Q: The target is the small subunit of an archaeal 3-isopropylmalate dehydratase.

Target sequence: MSSKWQDTIEGKVWVFPDNVDTDVITSGKYLNDLNAMLNHILAPLNSEFPKKVQKGDIIVAGENFGCGSSRETAPEILQMKGIAAIIAGSFARIFYRNSISIGLPIFEIKGIKDNFSTGDVAKINLLTAEIENITQNKAFHAEKFPPLLLDILKAGGELKLLYAEVKEKKKALKAAGKL

Starting binder sequence: DLLAEAVVEYLEKIFKKYGISLEEFLKRMSSFNDGNRFKNLEEEYKLKRRNGKTDREILKEFVKVVIKLEEDDDD

The predicted pose of the binder on its target:
Amino acid sequence: MSSKWQDTIEGKVWVFPDNVDTDVITSGKYLNDLNAMLNHILAPLNSEFPKKVQKGDIIVAGENFGCGSSRETAPEILQMKGIAAIIAGSFARIFYRNSISIGLPIFEIKGIKDNFSTGDVAKINLLTAEIENITQNKAFHAEKFPPLLLDILKAGGELKLLYAEVKEKKKALKAAGKL
Amino acid sequence: DLLAEAVVEYLEKIFKKYGISLEEFLKRMSSFNDGNRFKNLEEEYKLKRRNGKTDREILKEFVKVVIKLEEDDDD
Repeated sequence: MSSKWQDTIEGKVWVFPDNVDTDVITSGKYLNDLNAMLNHILAPLNSEFPKKVQKGDIIVAGENFGCGSSRETAPEILQMKGIAAIIAGSFARIFYRNSISIGLPIFEIKGIKDNFSTGDVAKINLLTAEIENITQNKAFHAEKFPPLLLDILKAGGELKLLYAEVKEKKKALKAAGKL
Repeated sequence: DLLAEAVVEYLEKIFKKYGISLEEFLKRMSSFNDGNRFKNLEEEYKLKRRNGKTDREILKEFVKVVIKLEEDDDD
């Protein structure tokens, strides 16, 4: 799984408006039925999304993506459905932190939703934060991830990064004859 | 032991550098990482603090669990 990290992402774009609520992303109606939840993700805003989204697809959205109640599973459900990255004008703070924590790249670019249409192809360089709308031949840049956040993303999440650190420390202690 | 101490020191540096509280960190770890493995870490943190354990002692207990889980994750 972590061996599938690539510096670039290329995928089909799904555009959503401002103020996409976590209740729209993950309906409380289906909290005890994961399959039903995955089949209704974002459906109130685009009924085709749960049916047609593919692994590697990209969300482009307006302001305050992930706002409303603190549904800590919303980024995870999007990732399970195959979303490889999210670009928005802004994110709710908790949604941003939770996305990084599970290894889901997200980027803030003001006004970005007006530069994409659903069905466009986007390309993202995760190291440089360069973003292209290939279909419309437009280019953008976001702020690069700080080193810790990039390490978390490369590892596939905070827990995976901890596993990597445990392995590294264990190897170093063995080499020093302390294990 | 030495491995747990090394991982604790790494995490303490991260917490200090980024202003992260142990309680906040444990809440995140409960929410996203196989809920059965890390259930109720925030509640356990509060109980352990009430019982006189320091943040470092609580973190070390968590790190020992992570070390065991890392051994299982290779499969």

A: All structures and binding effects here are computed, and none of these binders has been made or measured.

Q: In the binder's first helix, Leu2 touches target Leu173 and Lys178, Leu3 touches Lys169, Lys170 and Leu173, and Ala6 touches Lys169. Is predicted binding lower or higher after L2V/L3P/A6Q?

A: Much lower. The variant cannot be placed reliably on the target, so its contacts are unknown. Proline may disturb the helix and remove useful leucine packing, but the edits cannot be judged separately.

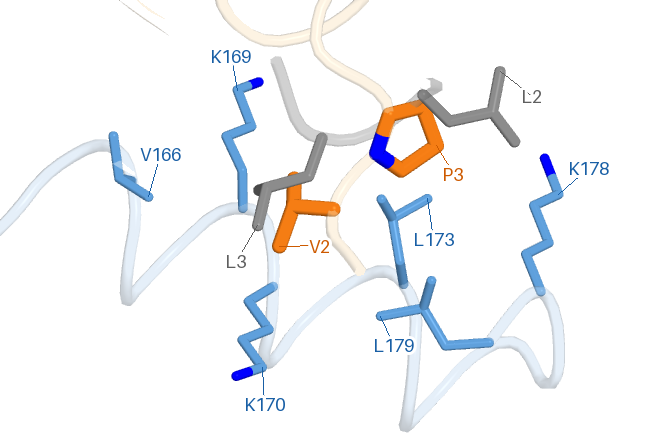
L3P and L2V near target Lys169, Lys170, Leu173 and Lys178, with old side chains gray, new ones orange and target residues blue. In every panel, a dashed line is a polar contact in that particular model; the text counts only contacts that most of the models share.

Q: Binder Phe32, in a loop, rests against target Glu72, Asn98 and Ile102. Any predicted benefit from F32Q?

A: No benefit, no harm. Gln32 hydrogen-bonds to target Ser101, and binder Asn33 gains contact with target Glu76. These gains may simply offset the lost aromatic packing.

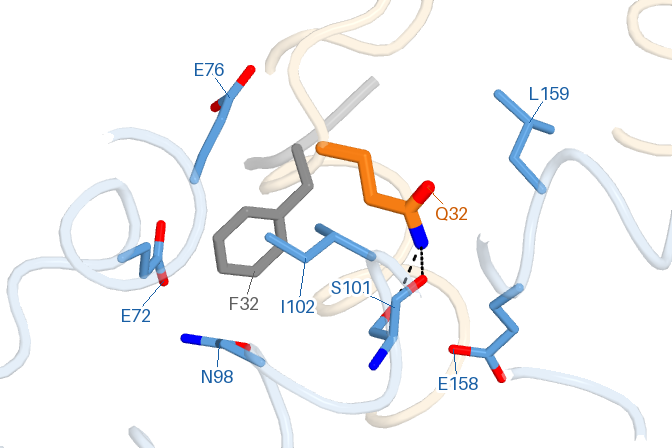
F32Q among target Glu72, Asn98, Ser101 and Ile102.

Q: I20S/F32H changes that same phenylalanine and binder Ile20, a loop residue with no lasting target contact. Is this variant expected to bind less well than the parent sequence?

A: No; better binding is predicted, and this becomes the parent sequence. His32 hydrogen-bonds to target Ser101 while keeping contact with Ile102, and the backbone of binder Asn33 bonds to target Glu76. A polar ring plausibly suits this mixed surface. Ser20 stays off the target, but an indirect contribution cannot be excluded.

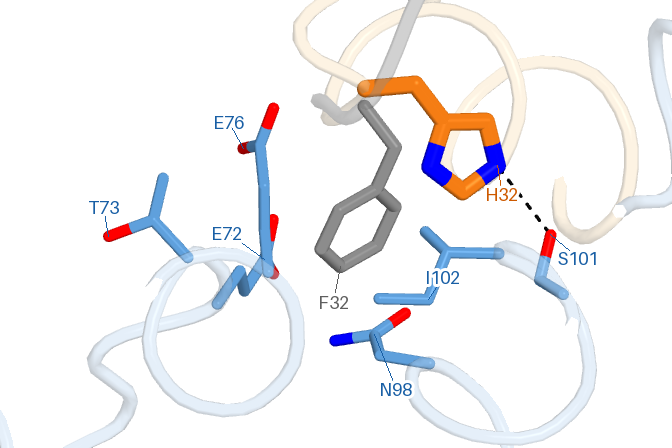
F32H beside target Glu76, Ser101 and Ile102.

Q: Met29, in the binder's second helix, lies against target Glu158 and Leu159. Is computed binding lower or higher after M29H?

A: Neither; essentially the same. His29 keeps both contacts and hydrogen-bonds to Glu158, but binder His32 loses its bond to target Ser101. One polar interaction may be replacing another.

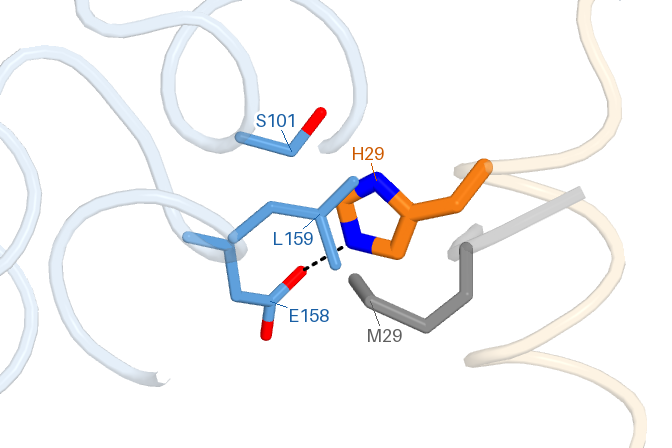
M29H near target Ser101, Glu158 and Leu159.

Q: Binder Glu24, on the same helix, only grazes target Arg97. Any predicted benefit from E24D?

A: No benefit, and no harm either. The shorter Asp24 keeps the charge but has no persistent target contact. The original touch was probably too light to matter.

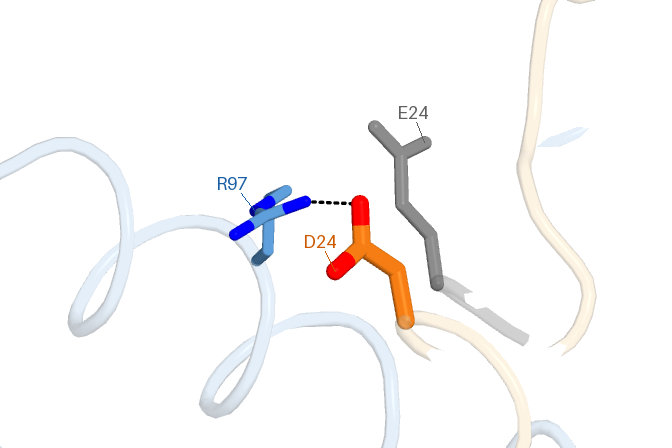
E24D near target Arg97.

Q: Binder Leu3 meets target Lys169, Lys170 and Leu173; Tyr18, in the first helix, meets target Leu148; and loop residue Phe38 meets target Leu159. Is the L3I/Y18H/F38W variant expected to bind less well than the parent sequence?

A: Yes, weaker binding is predicted. Ile3 trades target Lys169 for Leu179, while His18 and Trp38 keep the old partners. Binder Tyr10 also leaves target Lys169. Isoleucine's branching, histidine's polarity or tryptophan's bulk could each be costly, and the contacts do not say which.

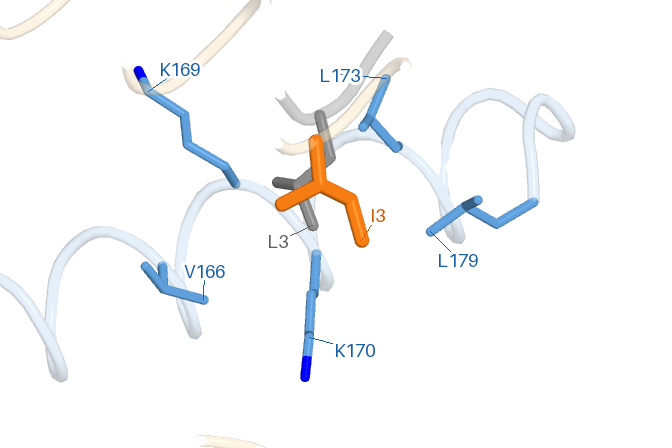
L3I among target Lys169, Lys170, Leu173 and Leu179.

Q: Binder loop residue Asn33 bonds through its backbone to target Glu76, and Leu69, in the fourth helix, leans on target Tyr163. Is predicted binding lower or higher after N33S/L69E?

A: Essentially the same. Ser33 retains the backbone bond and adds a side-chain bond to Glu76, while Glu69 still touches Tyr163. An exposed hydrogen bond may gain little over bonding to water, or the edits may cancel.

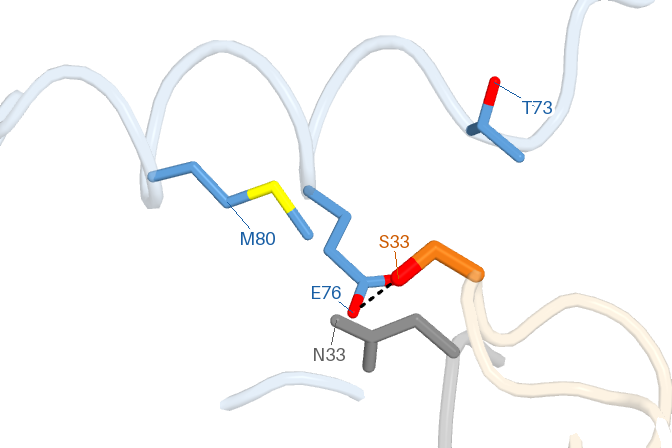
N33S near target Thr73, Glu76 and Met80.

Q: Binder Leu2 now only brushes target Leu173 and Lys178. Any computed benefit from L2R?

A: Neither benefit nor harm. Arg2 lies along Lys178 and hydrogen-bonds to its backbone, while binder Asp74 loses a salt bridge to target Lys167. A bond between flexible chain ends is probably worth little.

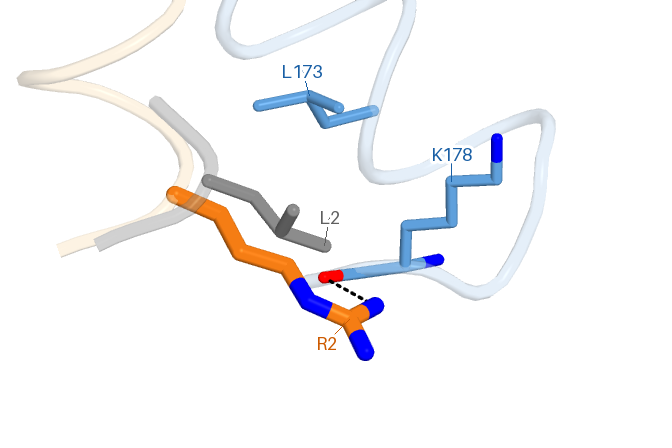
L2R beside target Leu173 and Lys178.

Q: L3W/E70M replaces binder Leu3, against target Lys169, Lys170 and Leu173, and Glu70 in the fourth helix, which touches target Tyr163, Val166 and Lys167 and forms a salt bridge with Lys170. Is weaker binding expected?

A: No, comparable binding is predicted. Trp3 contacts target Val166, Lys169 and Lys170 and hydrogen-bonds to the Val166 backbone. Met70 preserves the packing without the salt bridge. Either that charge pair is dispensable or the tryptophan compensates.

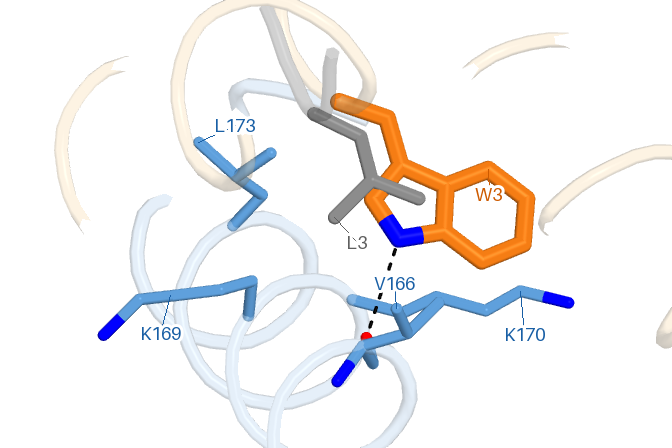
L3W against target Val166, Lys169, Lys170 and Leu173.

Q: Binder Ala6 touches target Lys169, His32 engages target Ser101 and Ile102, and Glu70 has the contacts just described. Is modelled binding lower or higher after A6I/H32M/E70M?

A: Neither. Ile6 extends to target Leu173, Met32 loses the hydrogen bond and only skims its surroundings, and Met70 again keeps the packing. Added nonpolar contact may balance the polar losses.

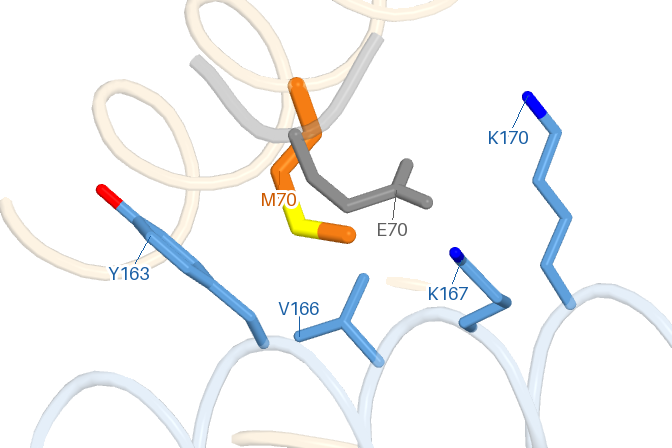
E70M beside target Tyr163, Val166, Lys167 and Lys170.

Q: Glu71, in the binder's fourth helix, makes faint contact with target Lys170. Any predicted benefit from E71M?

A: No benefit, no harm. Met71 hardly reaches Lys170 either, so the position seems too peripheral in this pose for its charge to matter.

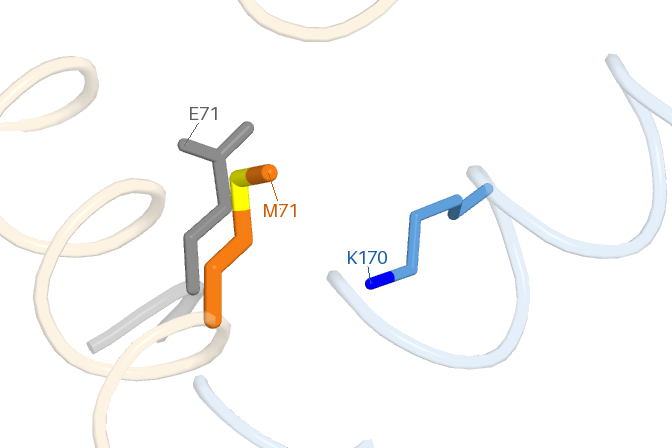
E71M near target Lys170.

Q: Binder Tyr18 rests on target Leu148. Is the Y18M variant expected to bind less well than the parent sequence?

A: No; better binding is predicted, and this is the new parent sequence. Met18 settles against target Arg97, Ile100 and Leu149. The pose shifts, bringing binder Tyr10 onto target Leu148 and Leu161, and binder Lys17 onto target Pro146. A flexible nonpolar chain apparently fits where the rigid ring does not, outweighing the loss of binder His32's bond to target Ser101.

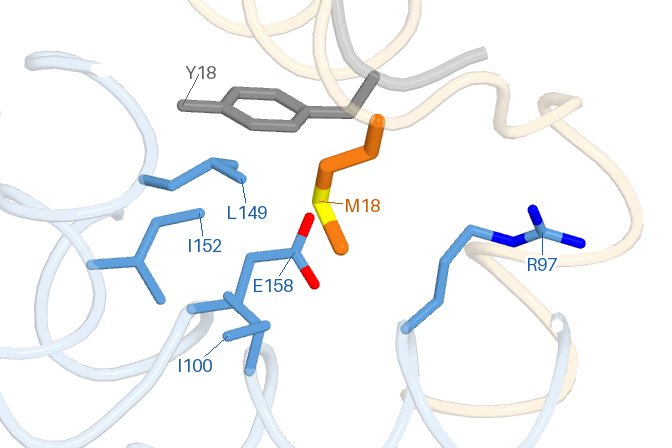
Y18M near target Arg97, Ile100 and Leu149, with the old binder superimposed on the new pose.

Q: Phe25, in the binder's second helix, packs against target Glu158. Is predicted binding lower or higher after F25M?

A: Lower. Met25 scarcely reaches Glu158, and binder Glu24 loses contact with target Arg97, although binder Gly19 and Arg28 gain it. The broad ring probably covers the glutamate's carbon chain better and may also brace the binder's helices.

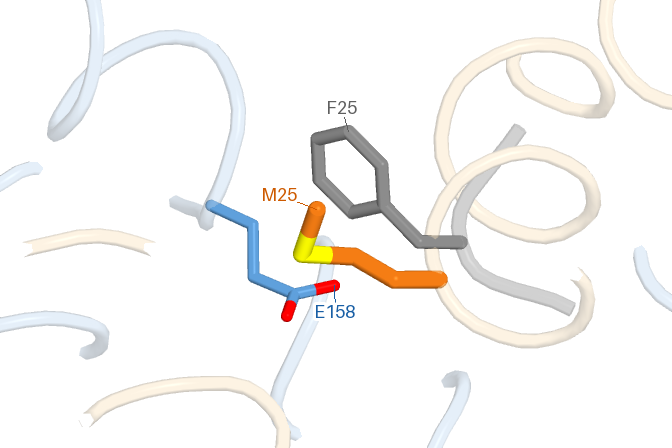
F25M beside target Glu158.

Q: Binder Val7, in the first helix, touches target Val166, and binder Val66, in the fourth, touches target Leu162 and Tyr163. Any predicted benefit from V7F/V66I?

A: None. The pair is a large liability. Phe7 spreads over target Leu162, Glu165, Val166 and Lys169, and Ile66 keeps the old partners. However, binder Leu3, Ala6 and Phe62 lose contact with target Leu173, Lys169 and Leu162, respectively. Extra bulk from either edit may pry apart an already snug fit.

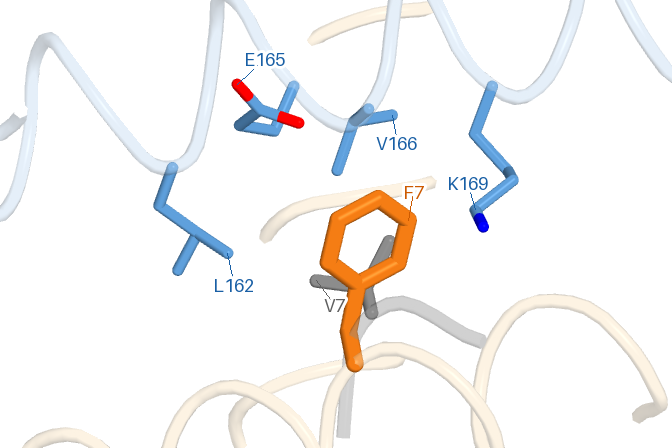
V7F against target Leu162, Glu165, Val166 and Lys169.

Q: Binder Met18 sits against target Arg97, Ile100 and Leu149. Is weaker binding expected with M18Q?

A: Yes, weaker binding is predicted. Gln18 touches target Leu148 instead, and the contacts that binder Tyr10 and Lys17 gained with methionine disappear, although His32 regains its bond to target Ser101. Glutamine is similar in length and flexibility, so methionine's nonpolar character is the likely advantage.

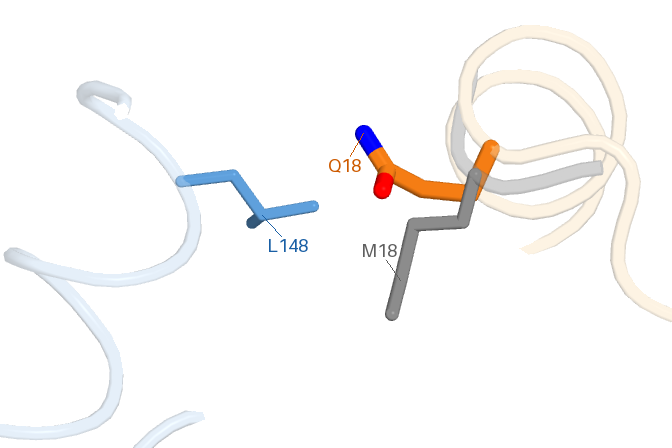
M18Q near target Leu148, with the old binder superimposed on the new pose.

Q: Binder Met29 contacts target Leu159, and binder Glu70 lies along target Tyr163, Val166 and Lys167 while pairing with Lys170. Is computed binding lower or higher after M29W/E70Y?

A: Far lower. Trp29 reaches target Leu159 and Leu162, but Tyr70 keeps only Tyr163. Binder Phe38 comes off target Leu159, and binder Leu69 off Tyr163. Crowding by either ring is plausible. Charge loss alone is less likely, since the Met70 variants hold up and binder Glu71 takes over the Lys170 salt bridge here.

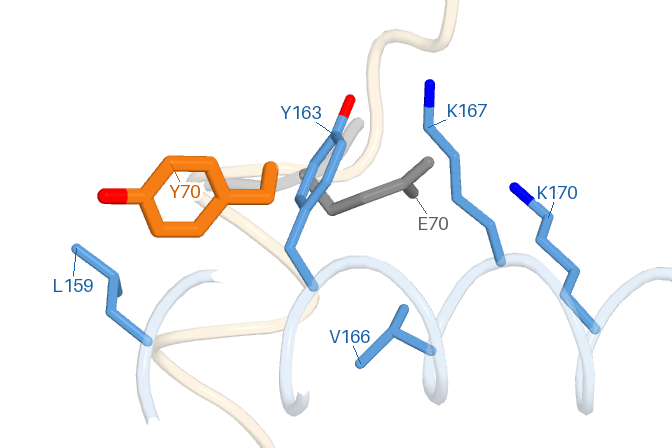
E70Y near target Tyr163, Val166, Lys167 and Lys170.

Q: Binder Leu2 grazes target Leu173 and Lys178, His32 touches target Ile102, and loop residue Asn40 has no stable target contact. Any predicted benefit from L2P/H32Q/N40G?

A: Yes, a predicted benefit, and the edits are kept. Gln32 restores the hydrogen bond to target Ser101 while touching Ile102, and binder Glu71 pairs with target Lys170. Pro2 makes only light contact, and Gly40 has no lasting one. Proline can suit a helix's start and glycine a turn, so the credit cannot go to glutamine alone.

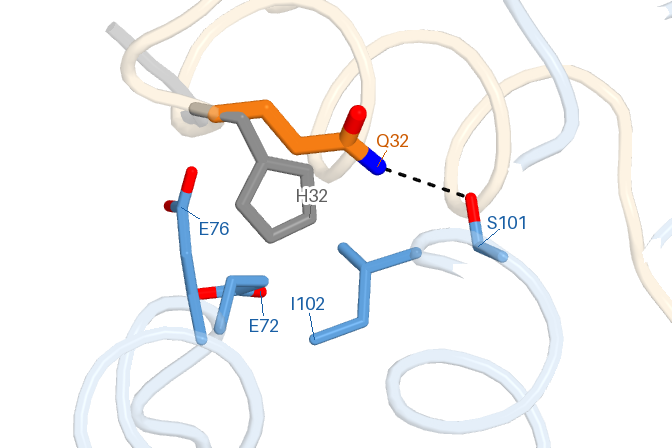
H32Q among target Glu72, Glu76, Ser101 and Ile102.

Q: Which design comes out best overall?

A: That last variant, which is predicted to bind far better than the start, with a confidently modelled interface. It carries L2P/Y18M/I20S/F32Q/N40G.

Final binder sequence: DPLAEAVVEYLEKIFKKMGSSLEEFLKRMSSQNDGNRFKGLEEEYKLKRRNGKTDREILKEFVKVVIKLEEDDDD

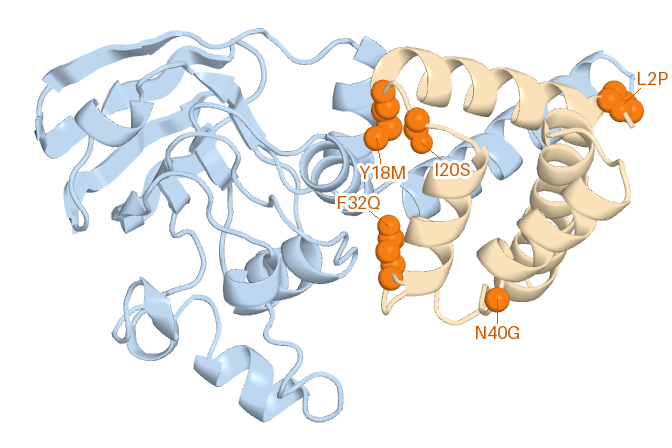
The whole final complex, with the target pale blue, the binder pale orange and side chains that differ from the start as orange spheres.

Q: What does this target want from a binder?

A: The predictions favor close nonpolar packing along the target helix from Glu158 to Leu173. Binder Leu3, Val7, Tyr10, Leu11, Phe38, Phe62, Val66 and Ile67 supply much of it, with the valines best left small. Position 25 prefers phenylalanine to methionine against target Glu158. The clearest single gain is a flexible, nonpolar methionine at binder position 18, facing target Arg97, Ile100 and Leu149.

At binder position 32, both improved variants with an edit there combine a hydrogen bond to target Ser101 with packing on Ile102, using histidine or glutamine. Positions 29 and 70 accept methionine, and also histidine and glutamate, respectively. Salt bridges line the edges, including binder Arg28 with target Glu158 and binder Glu70 with target Lys170, but extra peripheral hydrogen bonds bring little predicted gain.

The predictions argue against glutamine at binder position 18 and against enlarging positions 7 and 66, or 29 and 70, together. Proline at position 3 is also suspect, though it appears only alongside other edits. Above all, they disfavor side chains that gain contacts of their own while displacing their neighbors.